The starting design is a 115-residue nanobody that lies across the strands of its target, a DUF3168 domain-containing protein, and reaches the neighbouring loops. All structures and binding outcomes here are computed, not measured. Numbering is sequential along each chain and follows no antibody scheme.

Target: MADTPIPWAILQAIQARLQVISIANGYHTDAGEDVRIEPSKTDSDAPLITIYSGSIVGDNERVRGQREFALIIEAQVPVGFDNAHALVVAMTDDIEAALDQWLPLPGALPLHWLEAVYLDRPEGMPVMASQSMLRTGYRR

Starting nanobody: QVQLQESGGGLVQPGGSLRLSCAASGSIFRFAWLGWYRQPPGKQREWVATILTNGSTYYADSVKGRFAISRDNAKNTVYLQMNDLKPEDTAVYYCNARALFANSWGQGTQVTVSS

Structure prediction before any mutation:
Amino acid sequence: MADTPIPWAILQAIQARLQVISIANGYHTDAGEDVRIEPSKTDSDAPLITIYSGSIVGDNERVRGQREFALIIEAQVPVGFDNAHALVVAMTDDIEAALDQWLPLPGALPLHWLEAVYLDRPEGMPVMASQSMLRTGYRR
Amino acid sequence: QVQLQESGGGLVQPGGSLRLSCAASGSIFRFAWLGWYRQPPGKQREWVATILTNGSTYYADSVKGRFAISRDNAKNTVYLQMNDLKPEDTAVYYCNARALFANSWGQGTQVTVSS
Repeated sequence: MADTPIPWAILQAIQARLQVISIANGYHTDAGEDVRIEPSKTDSDAPLITIYSGSIVGDNERVRGQREFALIIEAQVPVGFDNAHALVVAMTDDIEAALDQWLPLPGALPLHWLEAVYLDRPEGMPVMASQSMLRTGYRR
Repeated sequence: QVQLQESGGGLVQPGGSLRLSCAASGSIFRFAWLGWYRQPPGKQREWVATILTNGSTYYADSVKGRFAISRDNAKNTVYLQMNDLKPEDTAVYYCNARALFANSWGQGTQVTVSS
């Protein structure tokens, strides 16, 4: 069998890790109930976490075969919830708690949380959302 | 940084259509939340439409059913198809890209809907 490409294995590990986000596991939300890798357009009536591969870059000549892998984790909450803003903030916090300094594979680097931004929601926009950026590394 | 440039504005009669384009530069377009806003004469800028990273689209109630936002990541371009235009759609239209480390606005393109 051909080996799973390392970036894909990292994404799958992150999906499985984010699926542990639940109130029962000591998190603020149950956001782990719906975690998707790079989905097509979705219509969801429930909170959703989406994982995107961002970029892969070579280490600027310092370590042969070393790759930096940046990822984006997006949280969405439909505004039908009275506390949708609070929920997206709590989901964003849970994502950081689950992933920062977490090792996705043996031989990869622990994830480093870099930044989160919240989408400004104009009056009438029916979703709250955030993006969190994380970085890991692996050797090819 | 994302740099944005709108085009496609103009004068159109009520009931007509226009397609606005917004060309983006920069490597992070694929991950940006892209939006269109408008500023009617003498009024504050208001939200029109947003397309998220995953392609999900959202619209202000005043344009829902008449306008369609789309993105073409290969061309680094976001579009606003505006149909059934009304005089109250007259405004300067701005595109916006929100990404990690960036919140960028275009210079605007004028849309005028009048007989």

In CDR1, R30 forms a salt bridge with target E38, F31 rests on the strands, and W33 hydrogen-bonds to target E74. CDR2 makes polar contacts around target K41 and T42, while its Y58 joins framework Y37 and W47 along target P122 to V127. In CDR3, R98 pairs with target D120, and L100 and F101 cover a largely nonpolar patch around target M133. Each candidate is built on the best design so far, the parent sequence, and replaces it only if predicted to bind better.

In predicted binding, L100->K with F101->E is a step backward from the parent sequence. L100 spans target I72, E115, A116, V117 and M133; lysine keeps only M133, and glutamate at 101 finds no lasting partner. Charged side chains probably cover this patch poorly.

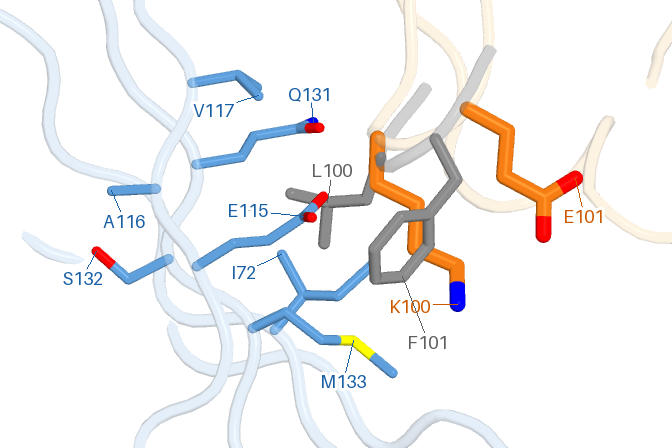
L100->K and F101->E, with old side chains gray, new ones orange, and target residues including I72, V117 and M133 blue. Dashes in these pictures mark polar contacts in a single prediction; the discussion ignores those that don't recur across predictions.

F31->V with W33->L is predicted to weaken binding greatly. The original rings touch target S53, G54, I72, L119 and A129, and leucine cannot reproduce the indole's hydrogen bond to target E74. No reliable binding pose emerges, so the new contacts are unknown.

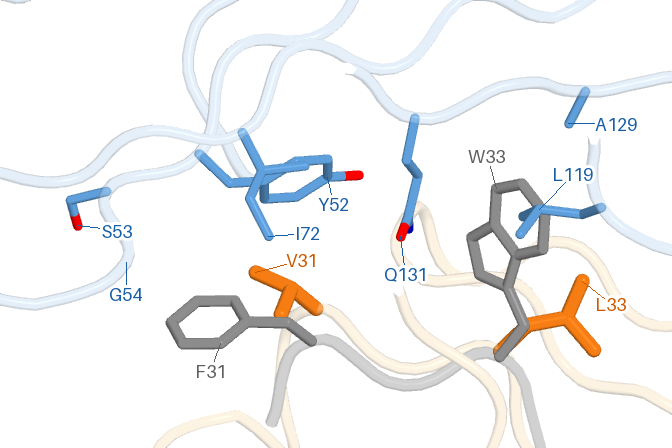
F31->V and W33->L beside target I72, L119 and A129.

The binder with F31->I and W33->S is expected to underperform the parent sequence by a wide margin. Again both rings are gone and the nanobody cannot be placed with confidence. At least one seems important, though these pairs cannot tell us which.

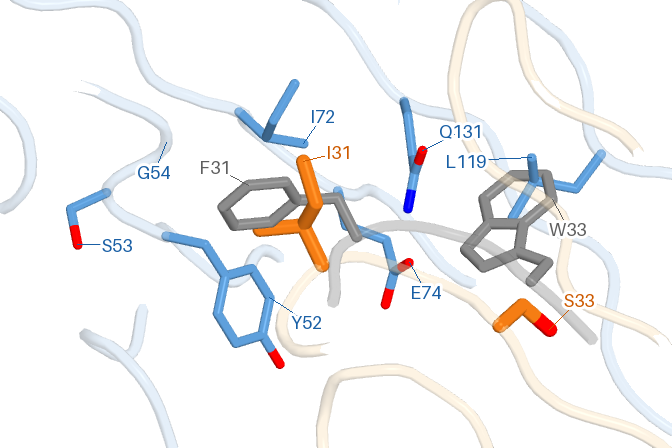
F31->I and W33->S near target I72, E74 and L119.

Y58->N with F101->I likely makes a poorer binder. Y58 lies along target M125, P126 and V127; asparagine keeps P126 and hydrogen-bonds to the G124 backbone. Isoleucine at 101 trades target E115 and M133 for V117, and binder R98 loses its salt bridge. The new hydrogen bond apparently cannot repay these losses.

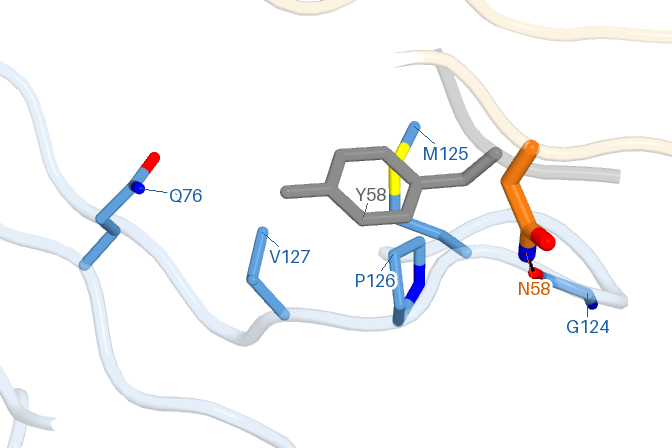
Y58->N against target G124 through V127.

Carrying F31->I and S56->N, the binder improves in predicted binding and becomes the parent sequence. Isoleucine leaves target S53 and G54 for Y52, keeping I72 and the backbone hydrogen bond to Q131. Asparagine bonds to the target T42 backbone just as serine does. Either replacement could be responsible, but I31 is evidently tolerated, which points to W33->S as the problem in its earlier pairing.

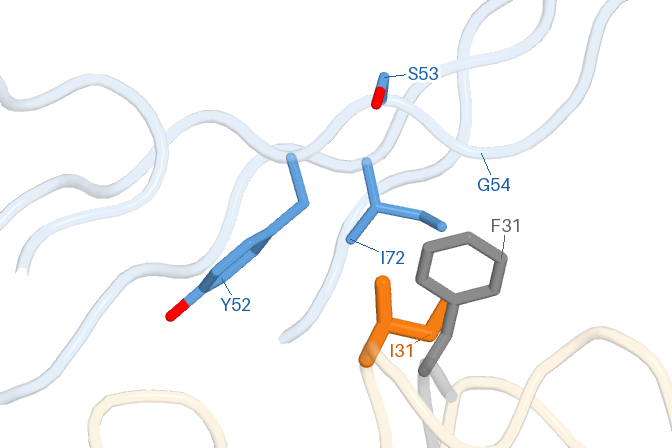
F31->I among target Y52, S53, G54 and I72.

R30->K with N54->G is a step back in modelled binding. Lysine keeps the charge but only grazes target S53, losing the hydrogen bond there and the salt bridge to E38. Glycine exchanges contacts with target P39 and K41 for a backbone bond to Y52. Arginine's reach may matter, and glycine may loosen CDR2.

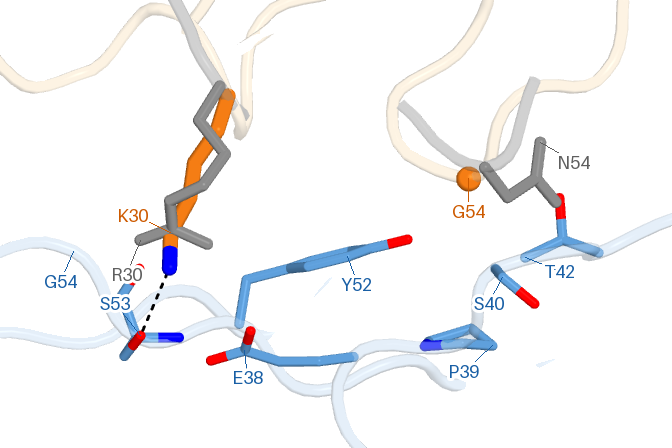
R30->K and N54->G near target E38, P39, Y52 and S53.

A99->N with L100->I is predicted to strengthen binding, and both are carried forward. Residue 99 stays at the margin of the interface. Isoleucine retains leucine's contacts with target I72, Q131 and M133 and adds E115, V117 and S132. Its branched shape plausibly fits these strands better, although the pair does not isolate it.

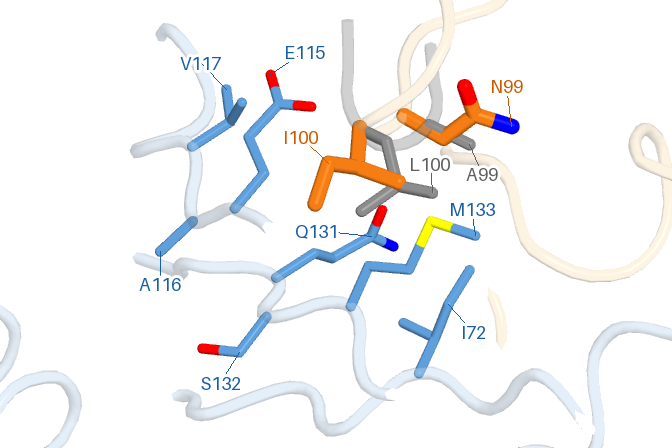
A99->N and L100->I beside target I72, V117, Q131 and M133.

With W33->P and N54->T, the binder is expected to fall far short of the parent sequence. N54 makes only glancing contacts at this stage, whereas W33 bonds to target E74 and lies against L119, M125 and A129. There is no trustworthy pose to inspect, but proline removes the indole and constrains the backbone, making it the likelier culprit.

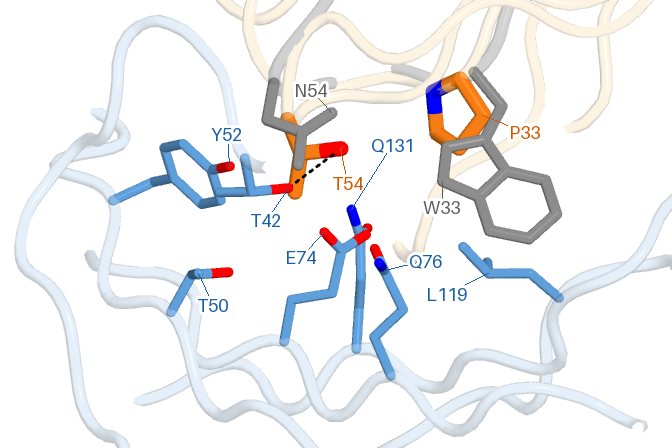
W33->P and N54->T near target T42, E74 and L119.

R98->L with I100->V is likely on par with the parent sequence, and neither is kept. R98 now only leans on target L119; leucine touches both L119 and D120. Valine holds isoleucine's contacts except target S132. Both replacements may be nearly neutral, or their effects may cancel.

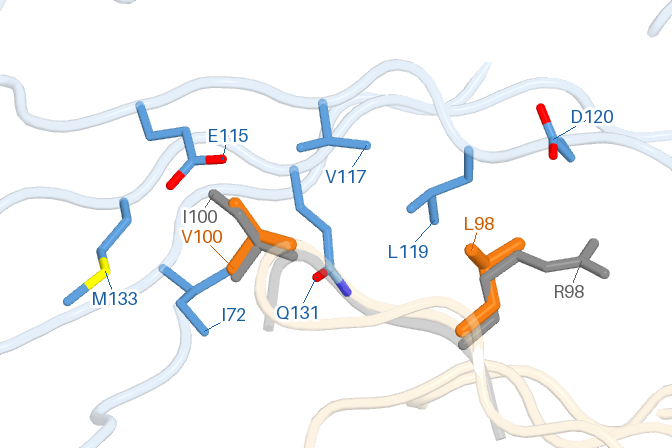
R98->L and I100->V beside target V117, L119, D120 and M133.

Carrying I31->R and N56->H, the binder is severely impaired in predicted binding. I31 sits against target Y52 and I72, and N56 bonds to the target T42 backbone. The candidate has no dependable pose; a long charged side chain at a nonpolar site is one possible cause, histidine's bulk another.

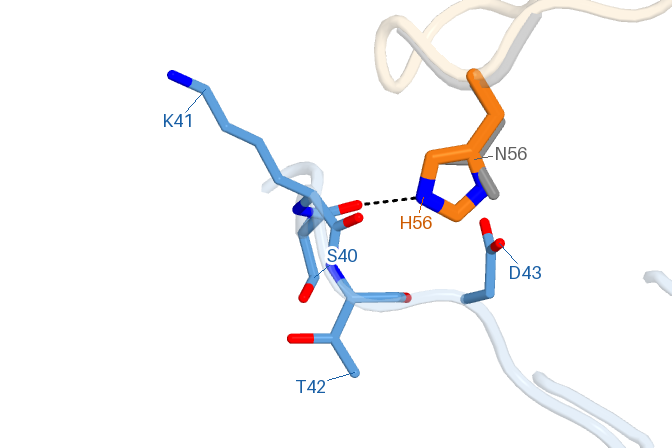
N56->H beside target S40 through D43.

In computed binding, R30->G with R98->Y loses ground. Tyrosine keeps target L119 and adds packing on D120 and a hydrogen bond to its backbone, but glycine gives up target E38 and S53 altogether. That loss seems to outweigh whatever tyrosine offers.

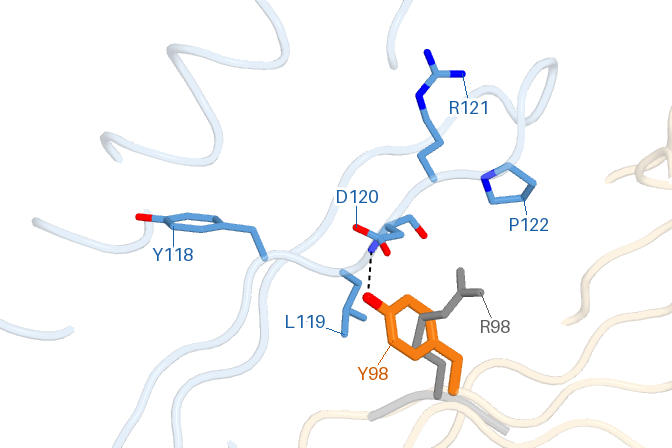
R98->Y near target L119 and D120.

The calculations predict stronger binding for G55->D with R98->L, and both enter the parent sequence. Aspartate rests against target K41, which glycine only brushes; the charges are complementary, though no salt bridge appears. Leucine again adds target D120 to L119, and binder N56 gains a hydrogen bond to target T42. It is tempting to credit D55, but the earlier neutral result for L98 included I100->V.

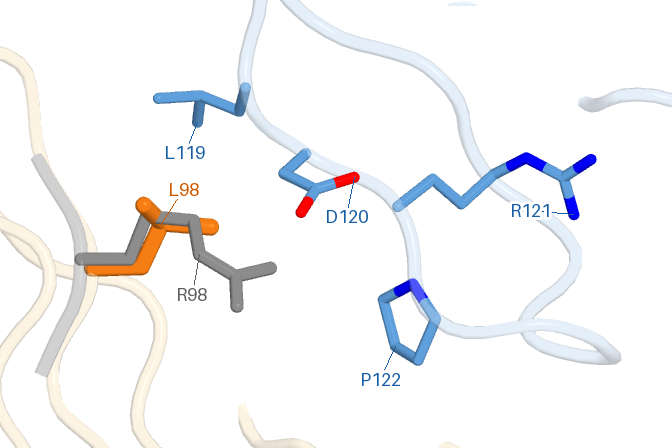
R98->L beside target L119 through P122.

The binder with R30->G and F101->L is predicted to underperform the parent sequence. Glycine loses the hydrogen bonds to target S53, and leucine keeps target M133 but no longer reaches I72. Each removal of R30 has now accompanied a setback, although never as a lone replacement.

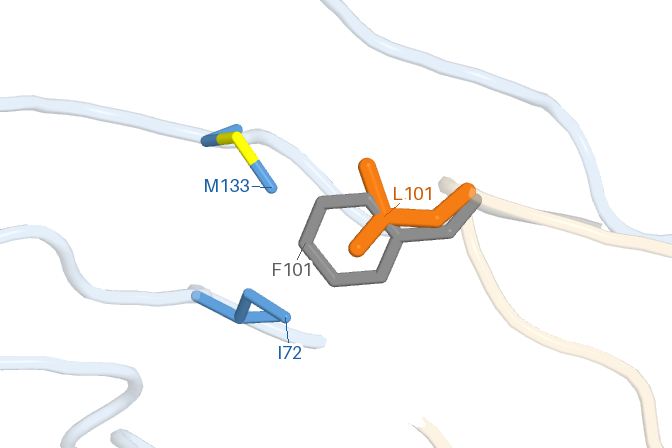
F101->L against target I72 and M133.

N54->T with A102->S likely binds about as well as the parent sequence, which stays unchanged. Threonine preserves the backbone-to-backbone hydrogen bond with target K41 and adds contact with T42, while residue 102 has no persistent partner either way. This tolerance of T54 supports blaming W33->P for the earlier collapse.

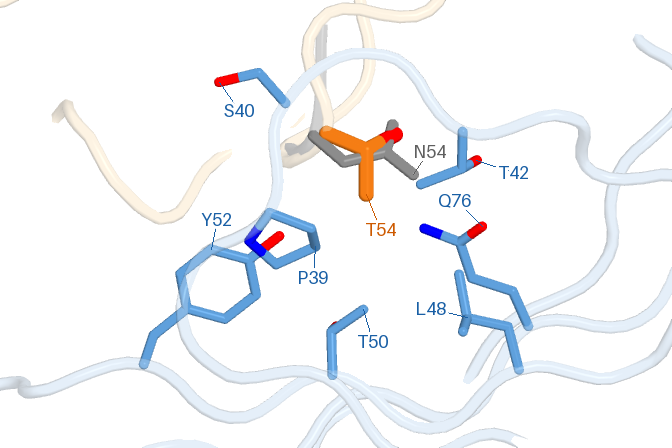
N54->T near target P39, T42 and Y52.

Carrying I31->L and I100->Q, the binder is predicted to bind far more weakly. Leucine keeps target Y52 and gains a backbone bond to Q131 but loses I72. Glutamine retains its backbone bond yet stops packing against target E115, Q131 and S132. A polar amide probably suits this patch badly, though the blame may be shared.

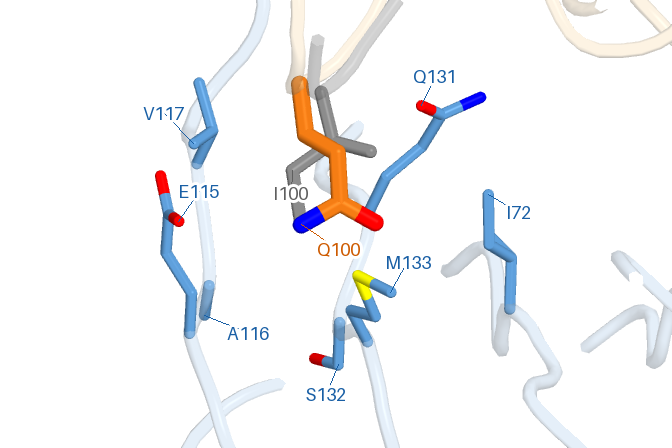
I100->Q among target E115, V117, Q131 and M133.

I28->G with I31->T is a step down in predicted binding. Glycine loses a faint contact with target G54, while threonine keeps target Y52 and I72 and adds a backbone bond to Q131. The contacts do not readily explain this result; reduced nonpolar surface may contribute.

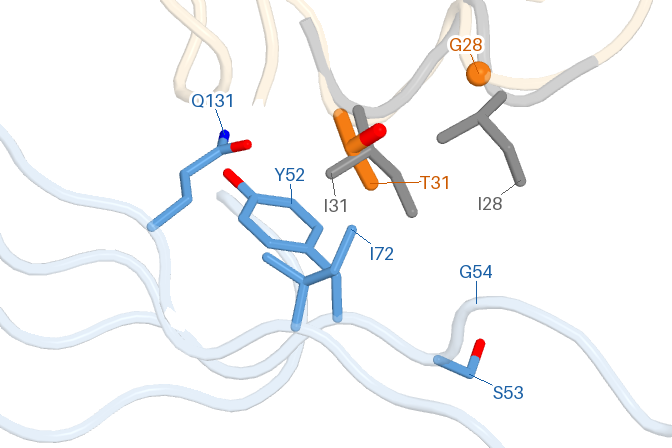
I28->G and I31->T beside target Y52, G54 and I72.

L52->V with I100->F is computed to weaken binding. L52 reaches target M125 and V127, whereas the shorter valine only skims Q76 and M125. Phenylalanine picks up target I72 but loses packing on Q131 and S132, and binder F101 loses its own contact with I72. The larger ring may crowd its neighbour.

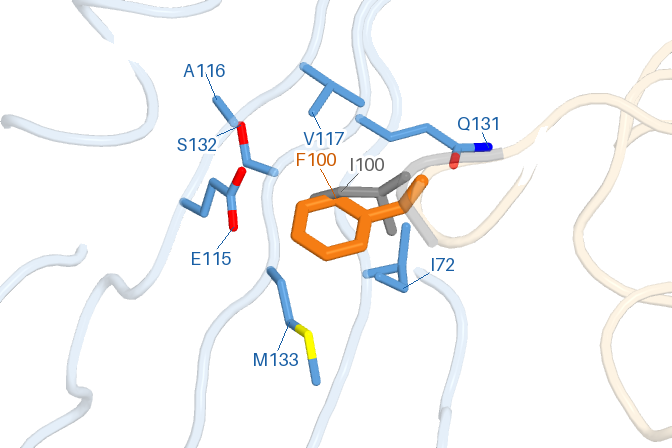
I100->F among target I72, Q131, S132 and M133.

The binder with N54->T and L98->Q is predicted to outbind the parent sequence, and both are kept. Threonine again holds target K41 and adds T42. Glutamine preserves leucine's packing on target L119 and D120 and hydrogen-bonds to the D120 backbone, while binder N103 gains a bond to D120 too. Since T54 looks neutral alongside A102->S, Q98 is the likelier contributor.

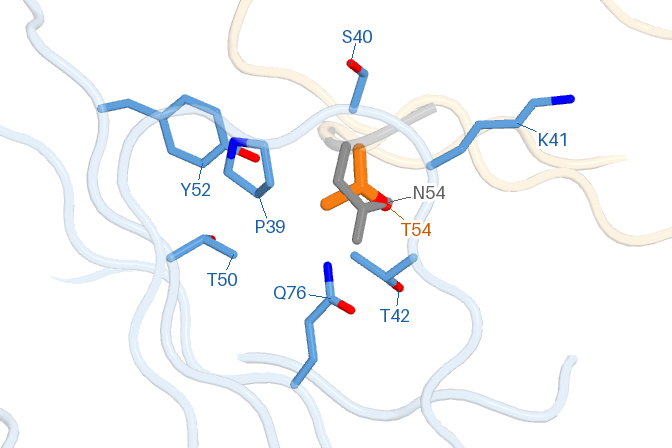
N54->T beside target K41, T42 and Y52.

This candidate is the best overall, with a confidently modelled interface and far better predicted binding than the start. It carries F31->I, N54->T, G55->D, S56->N, R98->Q, A99->N and L100->I.

Final nanobody: QVQLQESGGGLVQPGGSLRLSCAASGSIFRIAWLGWYRQPPGKQREWVATILTTDNTYYADSVKGRFAISRDNAKNTVYLQMNDLKPEDTAVYYCNAQNIFANSWGQGTQVTVSS

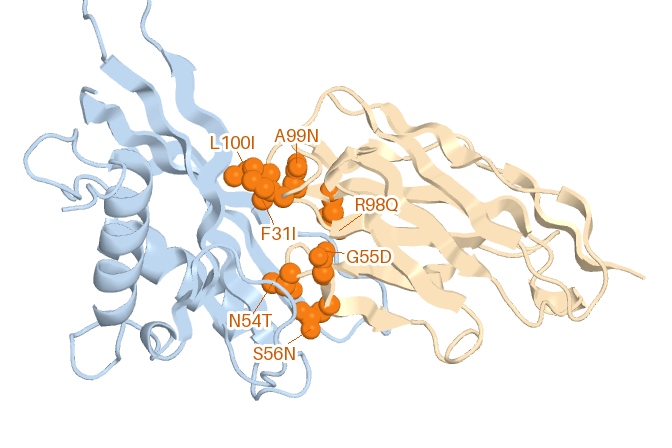
The final complex, with the target pale blue, the binder pale orange, and side chains that differ from the start as orange spheres.

With the caution that every replacement comes paired, the predictions favor a nonpolar core on the target's strands: binder W33 reaching target E74, isoleucine at 31 against target Y52 and I72, and a compact branched side chain at 100, with F101, over target M133. They also favor keeping binder L52 and Y58 around target M125, beside the untested framework contacts of Y37 and W47. At the edges they favor well-placed polar groups: arginine at 30 toward target E38 and S53, threonine, aspartate and asparagine at 54 to 56 along target K41 and T42, and glutamine at 98 against target D120. They disfavor replacing W33 or R30, trimming the side chains at 52, 58 or 101, putting charged or polar groups at 31 or 100, and enlarging 100 to an aromatic ring.